Engineer: The target is the bacterial tRNA (N6-threonylcarbamoyladenosine(37)-N6)-methyltransferase TrmO, possibly just one domain of it. Target sequence: MANGAEERRAGINLRVIGRIRTPFIEAPGTPIQSAYAEGSEGNVIVDDVFAEALDDIEGFDRVWLVYWMDRISSFKPHVVPYRDTQERGLFATRSPCRPNPIGMSVVRLLGREGGSLRVADVDILDDTPLLDIKPYVPEFDAHPSAKAGWFEECGVDRRVADGRFHAPEGSKRGGHR
The starting design is a 72-residue minibinder. Binder sequence: MTEEERRKAAARIRINQLGIEMQRAFDERDDEAFEAAFAEAVQVEEDAELPPGELMWYAEALYQDYLDRKRQ

This is the structural model for those sequences.
């Protein structure tokens, strides 16, 4: 454990508040879990000391999960996003190669049992450390008319233009949002 | 569960499998297999209209490492 005085002078100390359990694993040689859960379901397991902070959460249809992508490599100030052919500044992307590999996902809330939430629409790796939970509120969180920068240009067949995706055929699905 | 929800769930399972293949291909320096698996994962996500999440972010992290290795 870090020294408390040294920790305060050196930076931020985040507290993991739980774990996200899903059917998704990526380790080589590990069997792929059967997807018994409906709609890519998972469980958000909040540590006992924080569990009562889940009170009143059941009234929300969706929640933000804030988590640590603990399998991500070091920081890259510029990346080529997987939906783009251009190098972009990292903060203009949702790419994971960040100084603090914080992930944010909105999931469906299916129910609660004590310190455990059942969720759906989950695309998070199994045993991912949980940092925080917030309710999703459409009036606060949705801004459908906002400009979306280079994401508005996603729909050009990047594989043809870039050449880095050498699909044998028919990968020229031109799309627009 | 709706047909759309079932389609999206199946797509996530496929992307997970492709991420496993990408890791294997990266480790074995099989560039063709790596690129094919990544391209398919991107296409699967797009076809299912999935929002991005840690499954694809893991794949993207491997892709960035792959690009860095090729520059060396």
């Amino acid at each position: 454990m870090a020294n408390g005085a040294e920790e305060r002078r050196a930076g931020i100390n985040l507290r993991v508040i739980g774990r996200i359990r899903t059917p998704f694993i990526e380790a080589p040689g590990t069997p792929i879990q059967s997807a018994y859960a409906e709609g890519s379901e998972g469980n958000v397991i909040v540590d006992d000391v924080f569990a009562e902070a889940l009170d009143d959460i059941e009234g929300f249809d969706r929640v933000w999960l804030v988590y640590w992508m603990d399998r991500i490599s070091s920081f890259k100030p510029h990346v080529v996003p997987y939906r783009d052919t251009q190098e972009r500044g990292l903060f203009a992307t949702r790419s994971p190669c960040r100084p603090n590999p914080i992930g944010m996902s909105v999931v469906r809330l299916l129910g609660r049992e004590g310190g455990s939430l059942r969720v759906a629409d989950v695309d998070i790796l199994d045993d991912t450390p949980l940092l925080d939970i917030k309710p999703y509120v459409p009036e606060f969180d949705a801004h459908p008319s906002a400009k979306a920068g280079w994401f508005e240009e996603c729909g050009v067949d990047r594989r043809v233009a870039d050449g880095r995706f050498h699909a044998p055929e028919g990968s020229k699905r031109g799309g627009h949002r | 569960m709706t047909e759309e929800e079932r389609r999206k769930a199946a797509a996530r399972i496929r992307i997970n499998q492709l991420g496993i293949e990408m890791q294997r291909a990266f480790d074995e320096r099989d560039d063709e297999a790596f690129e094919a698996a990544f391209a398919e994962a991107v296409q699967v996500e797009e076809d299912a209209e999935l929002p991005p999440g840690e499954l694809m972010w893991y794949a993207e992290a491997l892709y960035q490492d792959y690009l860095d290795r090729k520059r060396q």
Structures and outcomes alike are computed: a structure prediction model's interface score, not a laboratory assay, decides how each trial is judged.

Engineer: The first trial is Glu54Trp, at the start of the binder's helix 3. What does the large aromatic ring do there?

Analyst: It scores level with the starting design, which stays the incumbent. Glu54 lies against target residues Tyr67, Met69, Ile124 and Leu125, and hydrogen-bonds to Asp123, Leu125 and Thr128. Trp54 keeps all four packing contacts but loses every one of those hydrogen bonds. Perhaps the ring's extra nonpolar surface merely pays for the lost polar contacts.

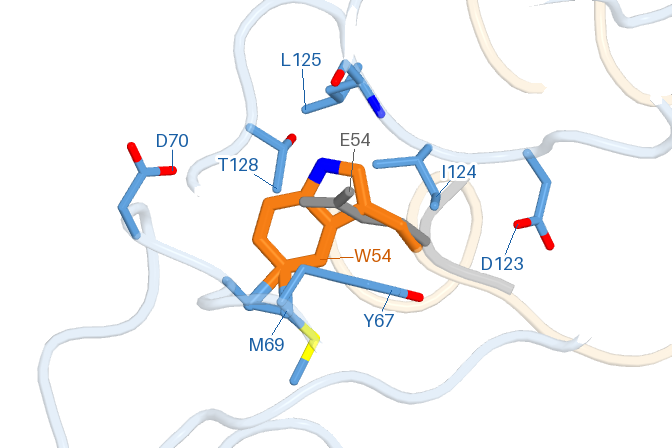
Close-up of Glu54Trp, with the old side chain in gray, the new one in orange and target residues including Tyr67, Met69, Asp123, Ile124, Leu125 and Thr128 in blue. These views use one predicted model apiece and draw its polar contacts as dashes; only those that persist from model to model count as bonds in the text.

Engineer: The next trial goes back to Glu54 and makes it Gln54. That is nearly the same shape without the negative charge. Does the charge matter?

Analyst: The change comes out ahead in the prediction, and Glu54Gln is carried forward. Gln54 hydrogen-bonds to the target's Tyr67, lies against Tyr67, Met69 and Asp123, and keeps a backbone hydrogen bond to Asp123. The contacts to Ile124, Leu125 and Thr128 drop out of this model, so the gain isn't a matter of more contacts. A likely reason is charge: Glu54 sits beside the target's acidic Asp123, and a neutral side chain avoids that repulsion. Trp54 is neutral too, but it gives up the hydrogen bonds.

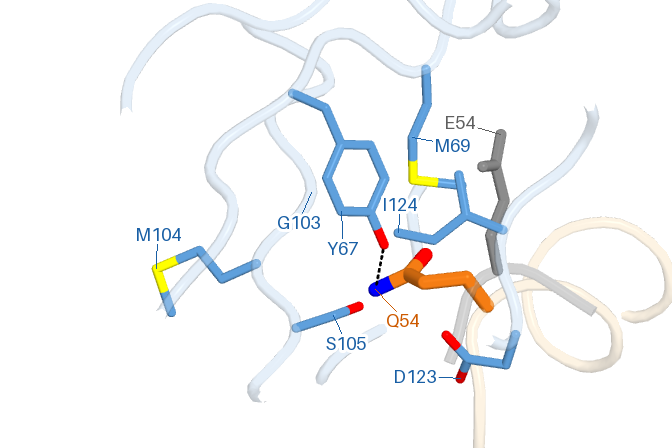
Close-up of Glu54Gln beside target residues including Tyr67, Met69, Asp123 and Ile124.

Engineer: Now helix 2, with Gln43Ile. Gln43 has no steady contact with the target. Can a nonpolar side chain find one?

Analyst: Hardly, and the score does not move, so the incumbent keeps Gln43. Ile43 only grazes the target's Phe165. A nonpolar side chain probably needs a fuller contact than that to change the predicted interaction.

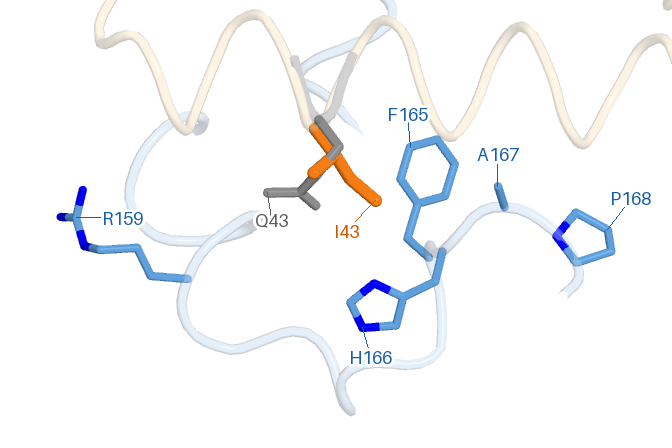
Close-up of Gln43Ile near target residues Arg159, Phe165, His166, Ala167 and Pro168.

Engineer: The next trial is Leu55Lys, one position along from Gln54 in helix 3. Asp123 is close by on the target. Could a positive charge use it?

Analyst: Not in this model: the change scores far below the incumbent, and Leu55 stays. Leu55 nestles against the target's Phe24, Asp123 and Leu125, while its backbone hydrogen-bonds to the backbone of Asp123. With Lys55 the whole binder shifts in its predicted position, and the lysine ends up against Tyr82 instead, with no contact to Asp123. The likely cause is that a charged side chain suits this largely nonpolar spot badly.

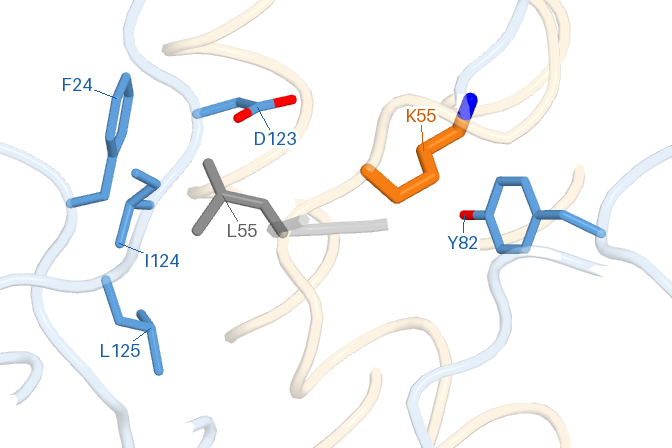
Close-up of Leu55Lys with target residues Phe24, Tyr82, Asp123, Ile124 and Leu125.

Engineer: On to helix 1 and Asn16Phe. Asn16 touches the target's Phe24 and hydrogen-bonds to the backbone of Ile25. Is that hydrogen bond worth more than a ring?

Analyst: Here the prediction favors the ring. Asn16Phe scores above the incumbent and is carried forward. Phe16 gives up the hydrogen bond but lies against Phe24, Ile25, Glu26, Ile32 and Leu125 of the target. Nearby, the binder's Arg12 gains a salt bridge with Asp121, though Ile20 loses its contacts with Glu26 and Pro28. The probable reason is that this patch is mostly nonpolar and suits a nonpolar side chain better than a polar one.

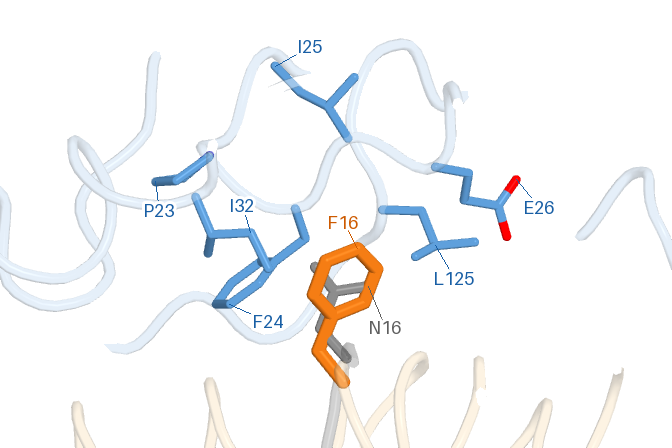
Close-up of Asn16Phe among target residues Pro23, Phe24, Ile25, Glu26, Ile32 and Leu125.

Engineer: Glu46Leu is next, in helix 2. The target has several arginines around there, so an acid looks natural. What happens when it goes?

Analyst: The modelled interaction gets stronger, and Glu46Leu joins the incumbent. In the incumbent's model Glu46 only brushes the target's Arg159, so little charge pairing is there to lose. Leu46 rests against Arg83 instead. Elsewhere, Trp57 gains contacts with Tyr82 and Ser95 but loses Met69, and Gln64 loses Cys97. One contact at position 46 explains the gain only in part; leucine may simply use the long carbon chain of Arg83 better than glutamate uses Arg159.

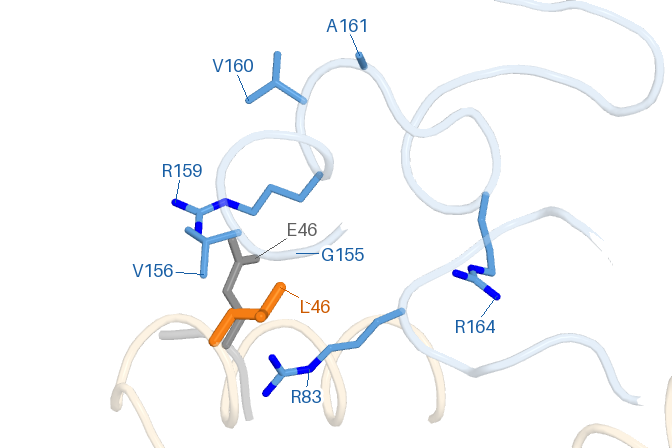
Close-up of Glu46Leu with target residues including Arg83, Arg159 and Arg164.

Engineer: Next is Trp57Tyr, in helix 3. Trp57 sits against the target's Tyr82, Arg94, Ser95 and Pro96. Does a smaller ring with a hydroxyl hold the same ground?

Analyst: It does, and the two score alike, so the incumbent keeps Trp57. Tyr57 meets the same four target residues, and Tyr63 picks up a contact with Arg164. Both side chains are aromatic and cover the same surface, which probably explains the tie.

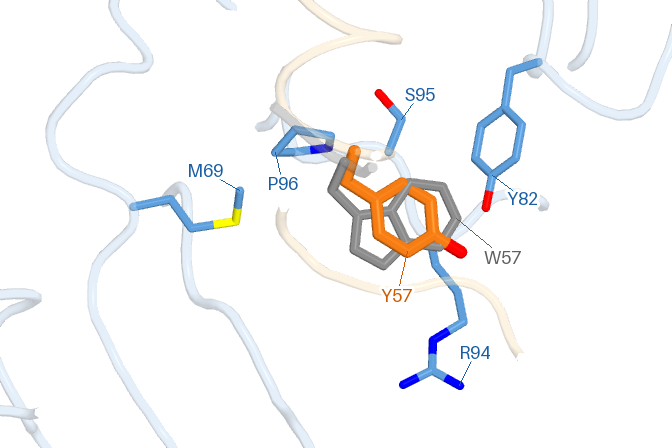
Close-up of Trp57Tyr with target residues Met69, Tyr82, Arg94, Ser95 and Pro96.

Engineer: This trial joins two changes in helix 3, Trp57Glu + Gln64Asn. One swaps a ring for an acid, and the other shortens an amide side chain. How does the pair do?

Analyst: The pair scores above the incumbent, and both changes are carried forward. Glu57 keeps only the contact with the target's Pro96, losing Tyr82, Arg94 and Ser95. Asn64 does just what Gln64 did: it lies against Lys76 and Val79 and hydrogen-bonds to the backbone of Val80. The contacts don't explain the gain, since one position loses contacts and the other keeps its own. Nor can the gain be assigned to either change, because they are made together.

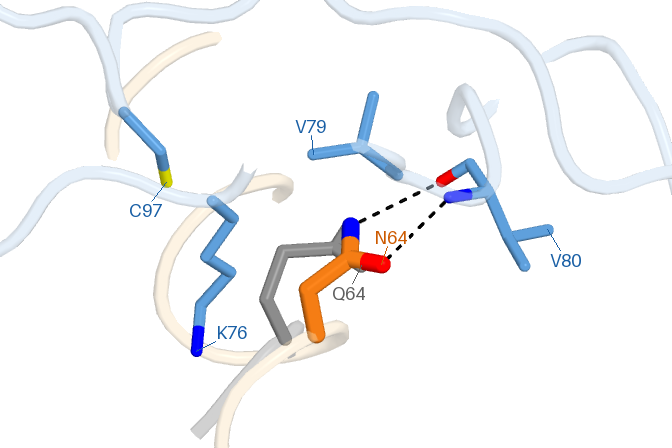
Close-up of Gln64Asn with target residues Lys76, Val79, Val80 and Cys97.

Engineer: Now the loop before helix 3, with Pro52Tyr. Pro52 touches only the target's Tyr82. Does a bigger side chain there help?

Analyst: It reaches further, yet the score holds steady and Pro52 stays. Tyr52 touches Tyr82, Arg83, Arg94 and Phe151 of the target. The added contacts bring no predicted benefit; possibly the loop loses some of the stiffness that proline gives it.

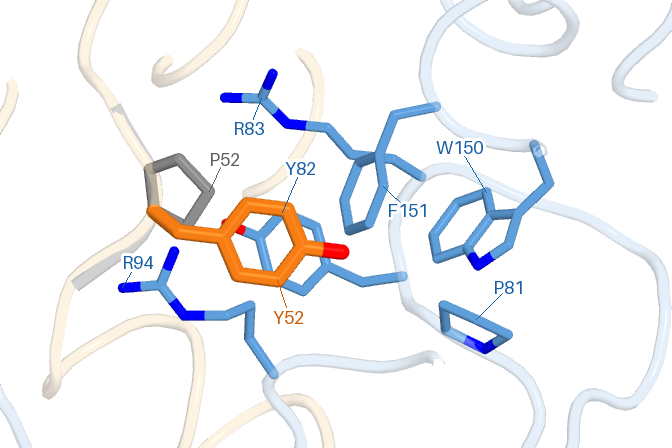
Close-up of Pro52Tyr with target residues Pro81, Tyr82, Arg83, Arg94, Trp150 and Phe151.

Engineer: Back to position 54, with Gln54Met. In the present incumbent, Gln54 lies against Tyr67, Met69, Ile124 and Leu125 and hydrogen-bonds to Thr128 and the backbone of Leu125. Can methionine do without those bonds?

Analyst: Apparently so: the two are on a par, and the incumbent keeps Gln54. Met54 holds the same four packing contacts and adds Thr128, while its backbone hydrogen-bonds to Asp123. Both side chains are uncharged and of similar length, so packing may make up for the lost side-chain hydrogen bonds.

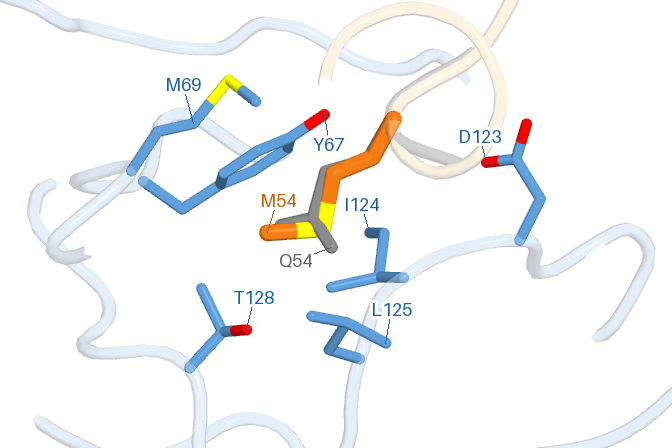
Close-up of Gln54Met with target residues Tyr67, Met69, Asp123, Ile124, Leu125 and Thr128.

Engineer: Another pair: Gln17Asp in helix 1 + Tyr58His in helix 3. Gln17 just grazes the target's Ile32, while Tyr58 is well engaged. What comes of it?

Analyst: The pair comes out behind in the prediction, and neither change is kept. Asp17 has no steady contact with the target. His58 still lies against Met69, Arg71, Ile72 and Leu125, but the hydrogen bond from Tyr58 to the backbone of Asp70 is gone. Around it, Gln54 loses its bond to Thr128 and Glu60 its bond to Ser95. The lost tyrosine hydrogen bond is a plausible cause, but the trial can't separate it from Gln17Asp.

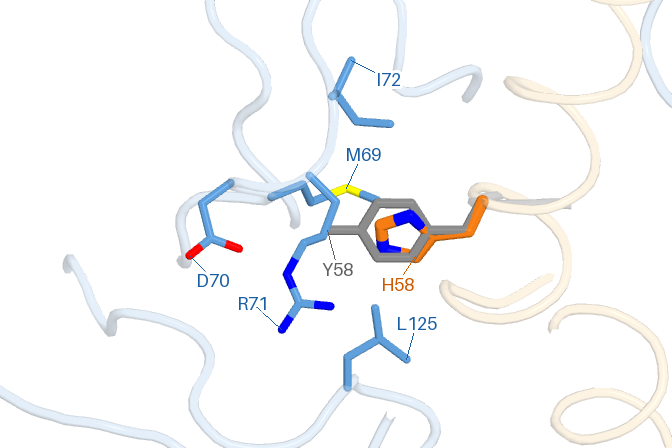
Close-up of Tyr58His with target residues Met69, Asp70, Arg71, Ile72 and Leu125.

Engineer: The next pair is Leu50Phe, in the loop before helix 3, + Arg71His, near the binder's C-terminal end. Leu50 makes a backbone hydrogen bond to the target's Arg83, and Arg71 only skims Glu87. Does either position matter?

Analyst: Together they score far below the incumbent, so both are dropped. Phe50 loses the backbone hydrogen bond and merely brushes Arg83. His71 leaves Glu87 and skims Glu169 and Gly170. Further off, Arg12 loses its bond to Ser40, and Gln54 loses those to Leu125 and Thr128. A bulkier residue at 50 may disturb the loop that leads into helix 3, but the pair leaves the share of each change open.

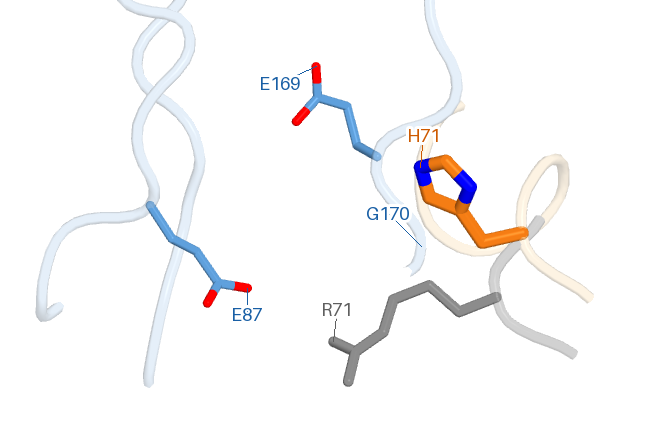
Close-up of Arg71His with target residues Glu87, Glu169 and Gly170.

Engineer: Then Glu35Phe in helix 2 + Asn64Val in helix 3. Glu35 has no steady contact, whereas Asn64 has several. Do they balance?

Analyst: They seem to, since the score is unchanged and the incumbent keeps Glu35 and Asn64. Phe35 gains a nonpolar patch on the target: Phe165, His166, Ala167 and Pro168. Val64 cannot make the side-chain hydrogen bond to Val80 and also loses Val79, keeping Lys76 and adding Cys97. A gain at one position may be hiding a loss at the other.

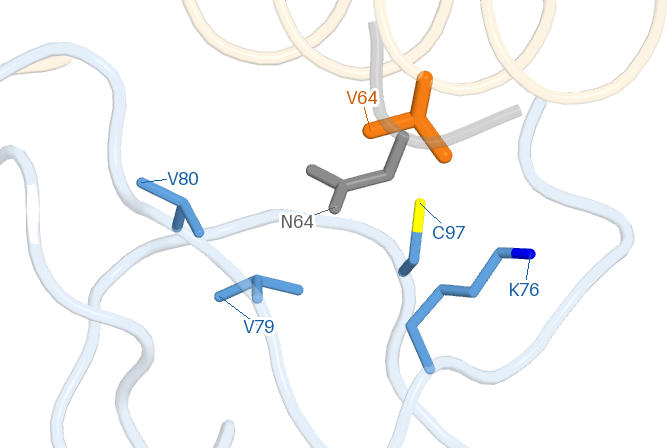
Close-up of Asn64Val with target residues Lys76, Val79, Val80 and Cys97.

Engineer: Position 43 again, now as Gln43Glu. In the present incumbent, Gln43 rests against the target's Arg158. Does an acid pair with that arginine?

Analyst: No salt bridge appears, and the score stays where it is, so Gln43 remains. Glu43 only skims Arg158. Opposite charges should attract, but with so little contact they probably add nothing the model can register.

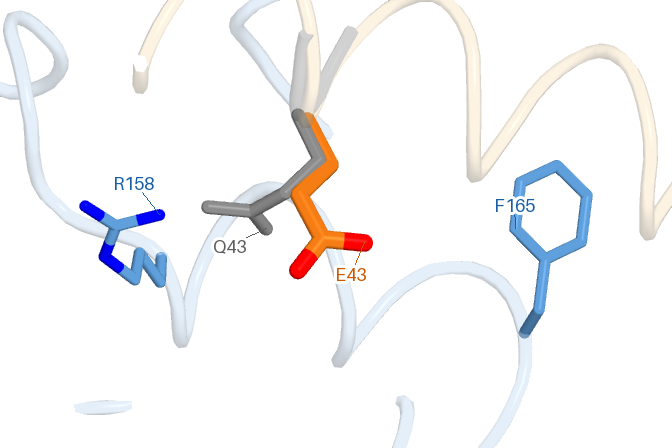
Close-up of Gln43Glu with target residues Arg158 and Phe165.

Engineer: Pro52Ile returns to the loop, this time with a nonpolar side chain that has no ring. Any different from tyrosine?

Analyst: The result is the same: level with the incumbent, which keeps Pro52. Ile52 touches Tyr82, Arg94 and Phe151 of the target, while Glu60 loses its hydrogen bond to Ser95. As with Tyr52, extra reach from this loop earns nothing in the prediction.

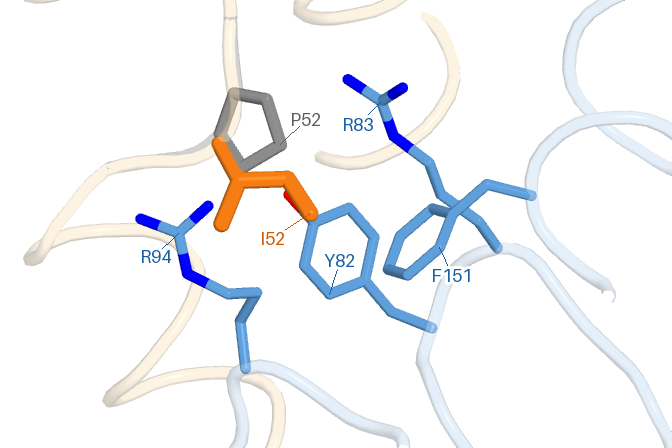
Close-up of Pro52Ile with target residues Tyr82, Arg83, Arg94 and Phe151.

Engineer: Leu55Ser tests position 55 with a small polar side chain and no charge. Is that easier to accept than lysine?

Analyst: It still scores below the incumbent, though the drop is not the large one seen with Lys55. Leu55 stays. Ser55 hydrogen-bonds to Asp123 but loses the packing against the target's Phe24 and Leu125. The likely reason is that one polar contact doesn't replace the nonpolar surface leucine buries here.

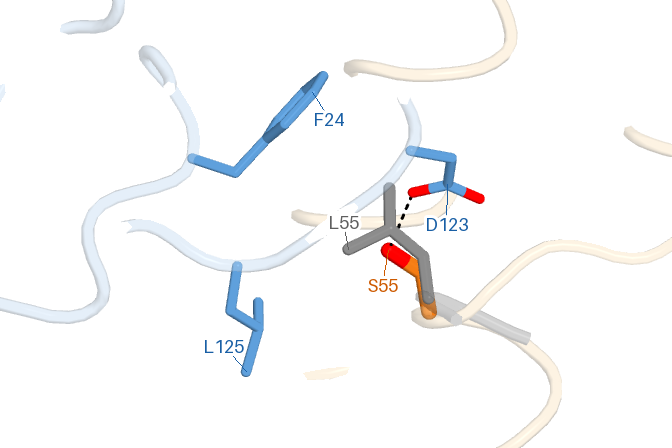
Close-up of Leu55Ser with target residues Phe24, Asp123 and Leu125.

Engineer: And Phe16Leu, back in helix 1. Is it the ring that counts at 16, or just a nonpolar side chain?

Analyst: The ring looks dispensable, because leucine ties with the incumbent, which keeps Phe16. Leu16 touches only Phe24, losing Ile25, Glu26, Ile32 and Leu125. Around it, Arg12 trades its salt bridge with Asp121 for one with Asp123, and Ala9 gains a contact with Ala35. Nonpolar character, which both side chains share, may matter more here than aromaticity.

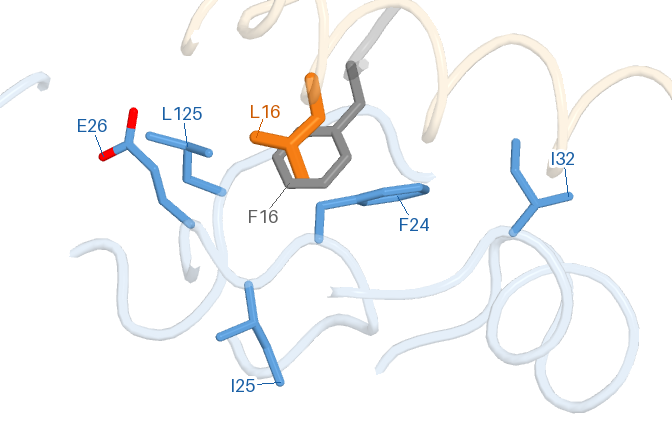
Close-up of Phe16Leu with target residues Phe24, Ile25, Glu26, Ile32 and Leu125.

Engineer: That closes the trials. Which design stands at the end, and how does it differ from the start?

Analyst: The best is the incumbent from the Trp57Glu + Gln64Asn trial. It carries Asn16Phe, Glu46Leu, Glu54Gln, Trp57Glu and Gln64Asn, scores far above the starting design, and has a confidently predicted interface. Final sequence: MTEEERRKAAARIRIFQLGIEMQRAFDERDDEAFEAAFAEAVQVELDAELPPGQLMEYAEALYNDYLDRKRQ

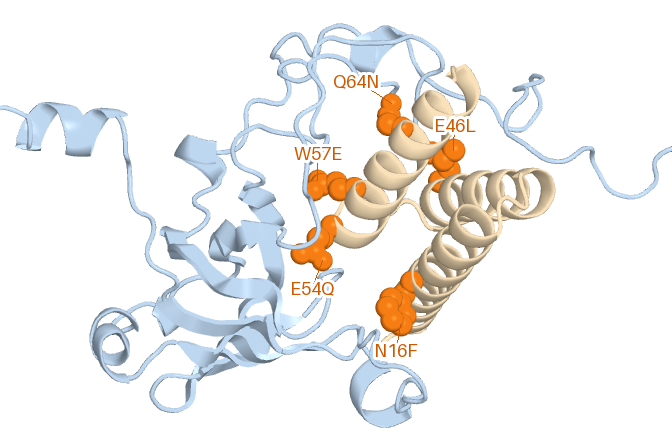
The whole final complex, with the target in pale blue, the binder in pale orange and the side chains that differ from the start as orange spheres.

Engineer: So what does this target want from a binder?

Analyst: The predictions favor a nonpolar core with charged pairs around it. Leucine at 55 is the clearest requirement: it fills the spot by Phe24 and Leu125, where serine does worse and lysine far worse. Position 16, also against Phe24, favors a nonpolar side chain, with phenylalanine and leucine level. Position 54, near Asp123, favors a neutral side chain of middling size: glutamine and methionine tie, while glutamate and tryptophan score lower.

At 46, leucine is favored over glutamate, even among arginines. An acid helps where it actually pairs, and the final model has such pairs: Glu5 with Arg108, Glu45 with Arg83, Asp47 with Arg158, and Asp65 and Asp68 with Lys76. Arg12 pairs the other way round, with Asp121. None of these was varied, so keeping them is a sensible default, not a tested rule.

Some lessons stay tentative. Tyr58 and Leu50 look worth keeping, but each was changed only alongside another residue. Glutamate at 57 and asparagine at 64 are favored as a pair, with the credit unassigned. Positions 43 and 52 tolerate every change tried, so they are poor places to look for gains. What to avoid is a polar or charged side chain at 55, an acid beside Asp123, and the assumption that more contacts mean a better predicted score.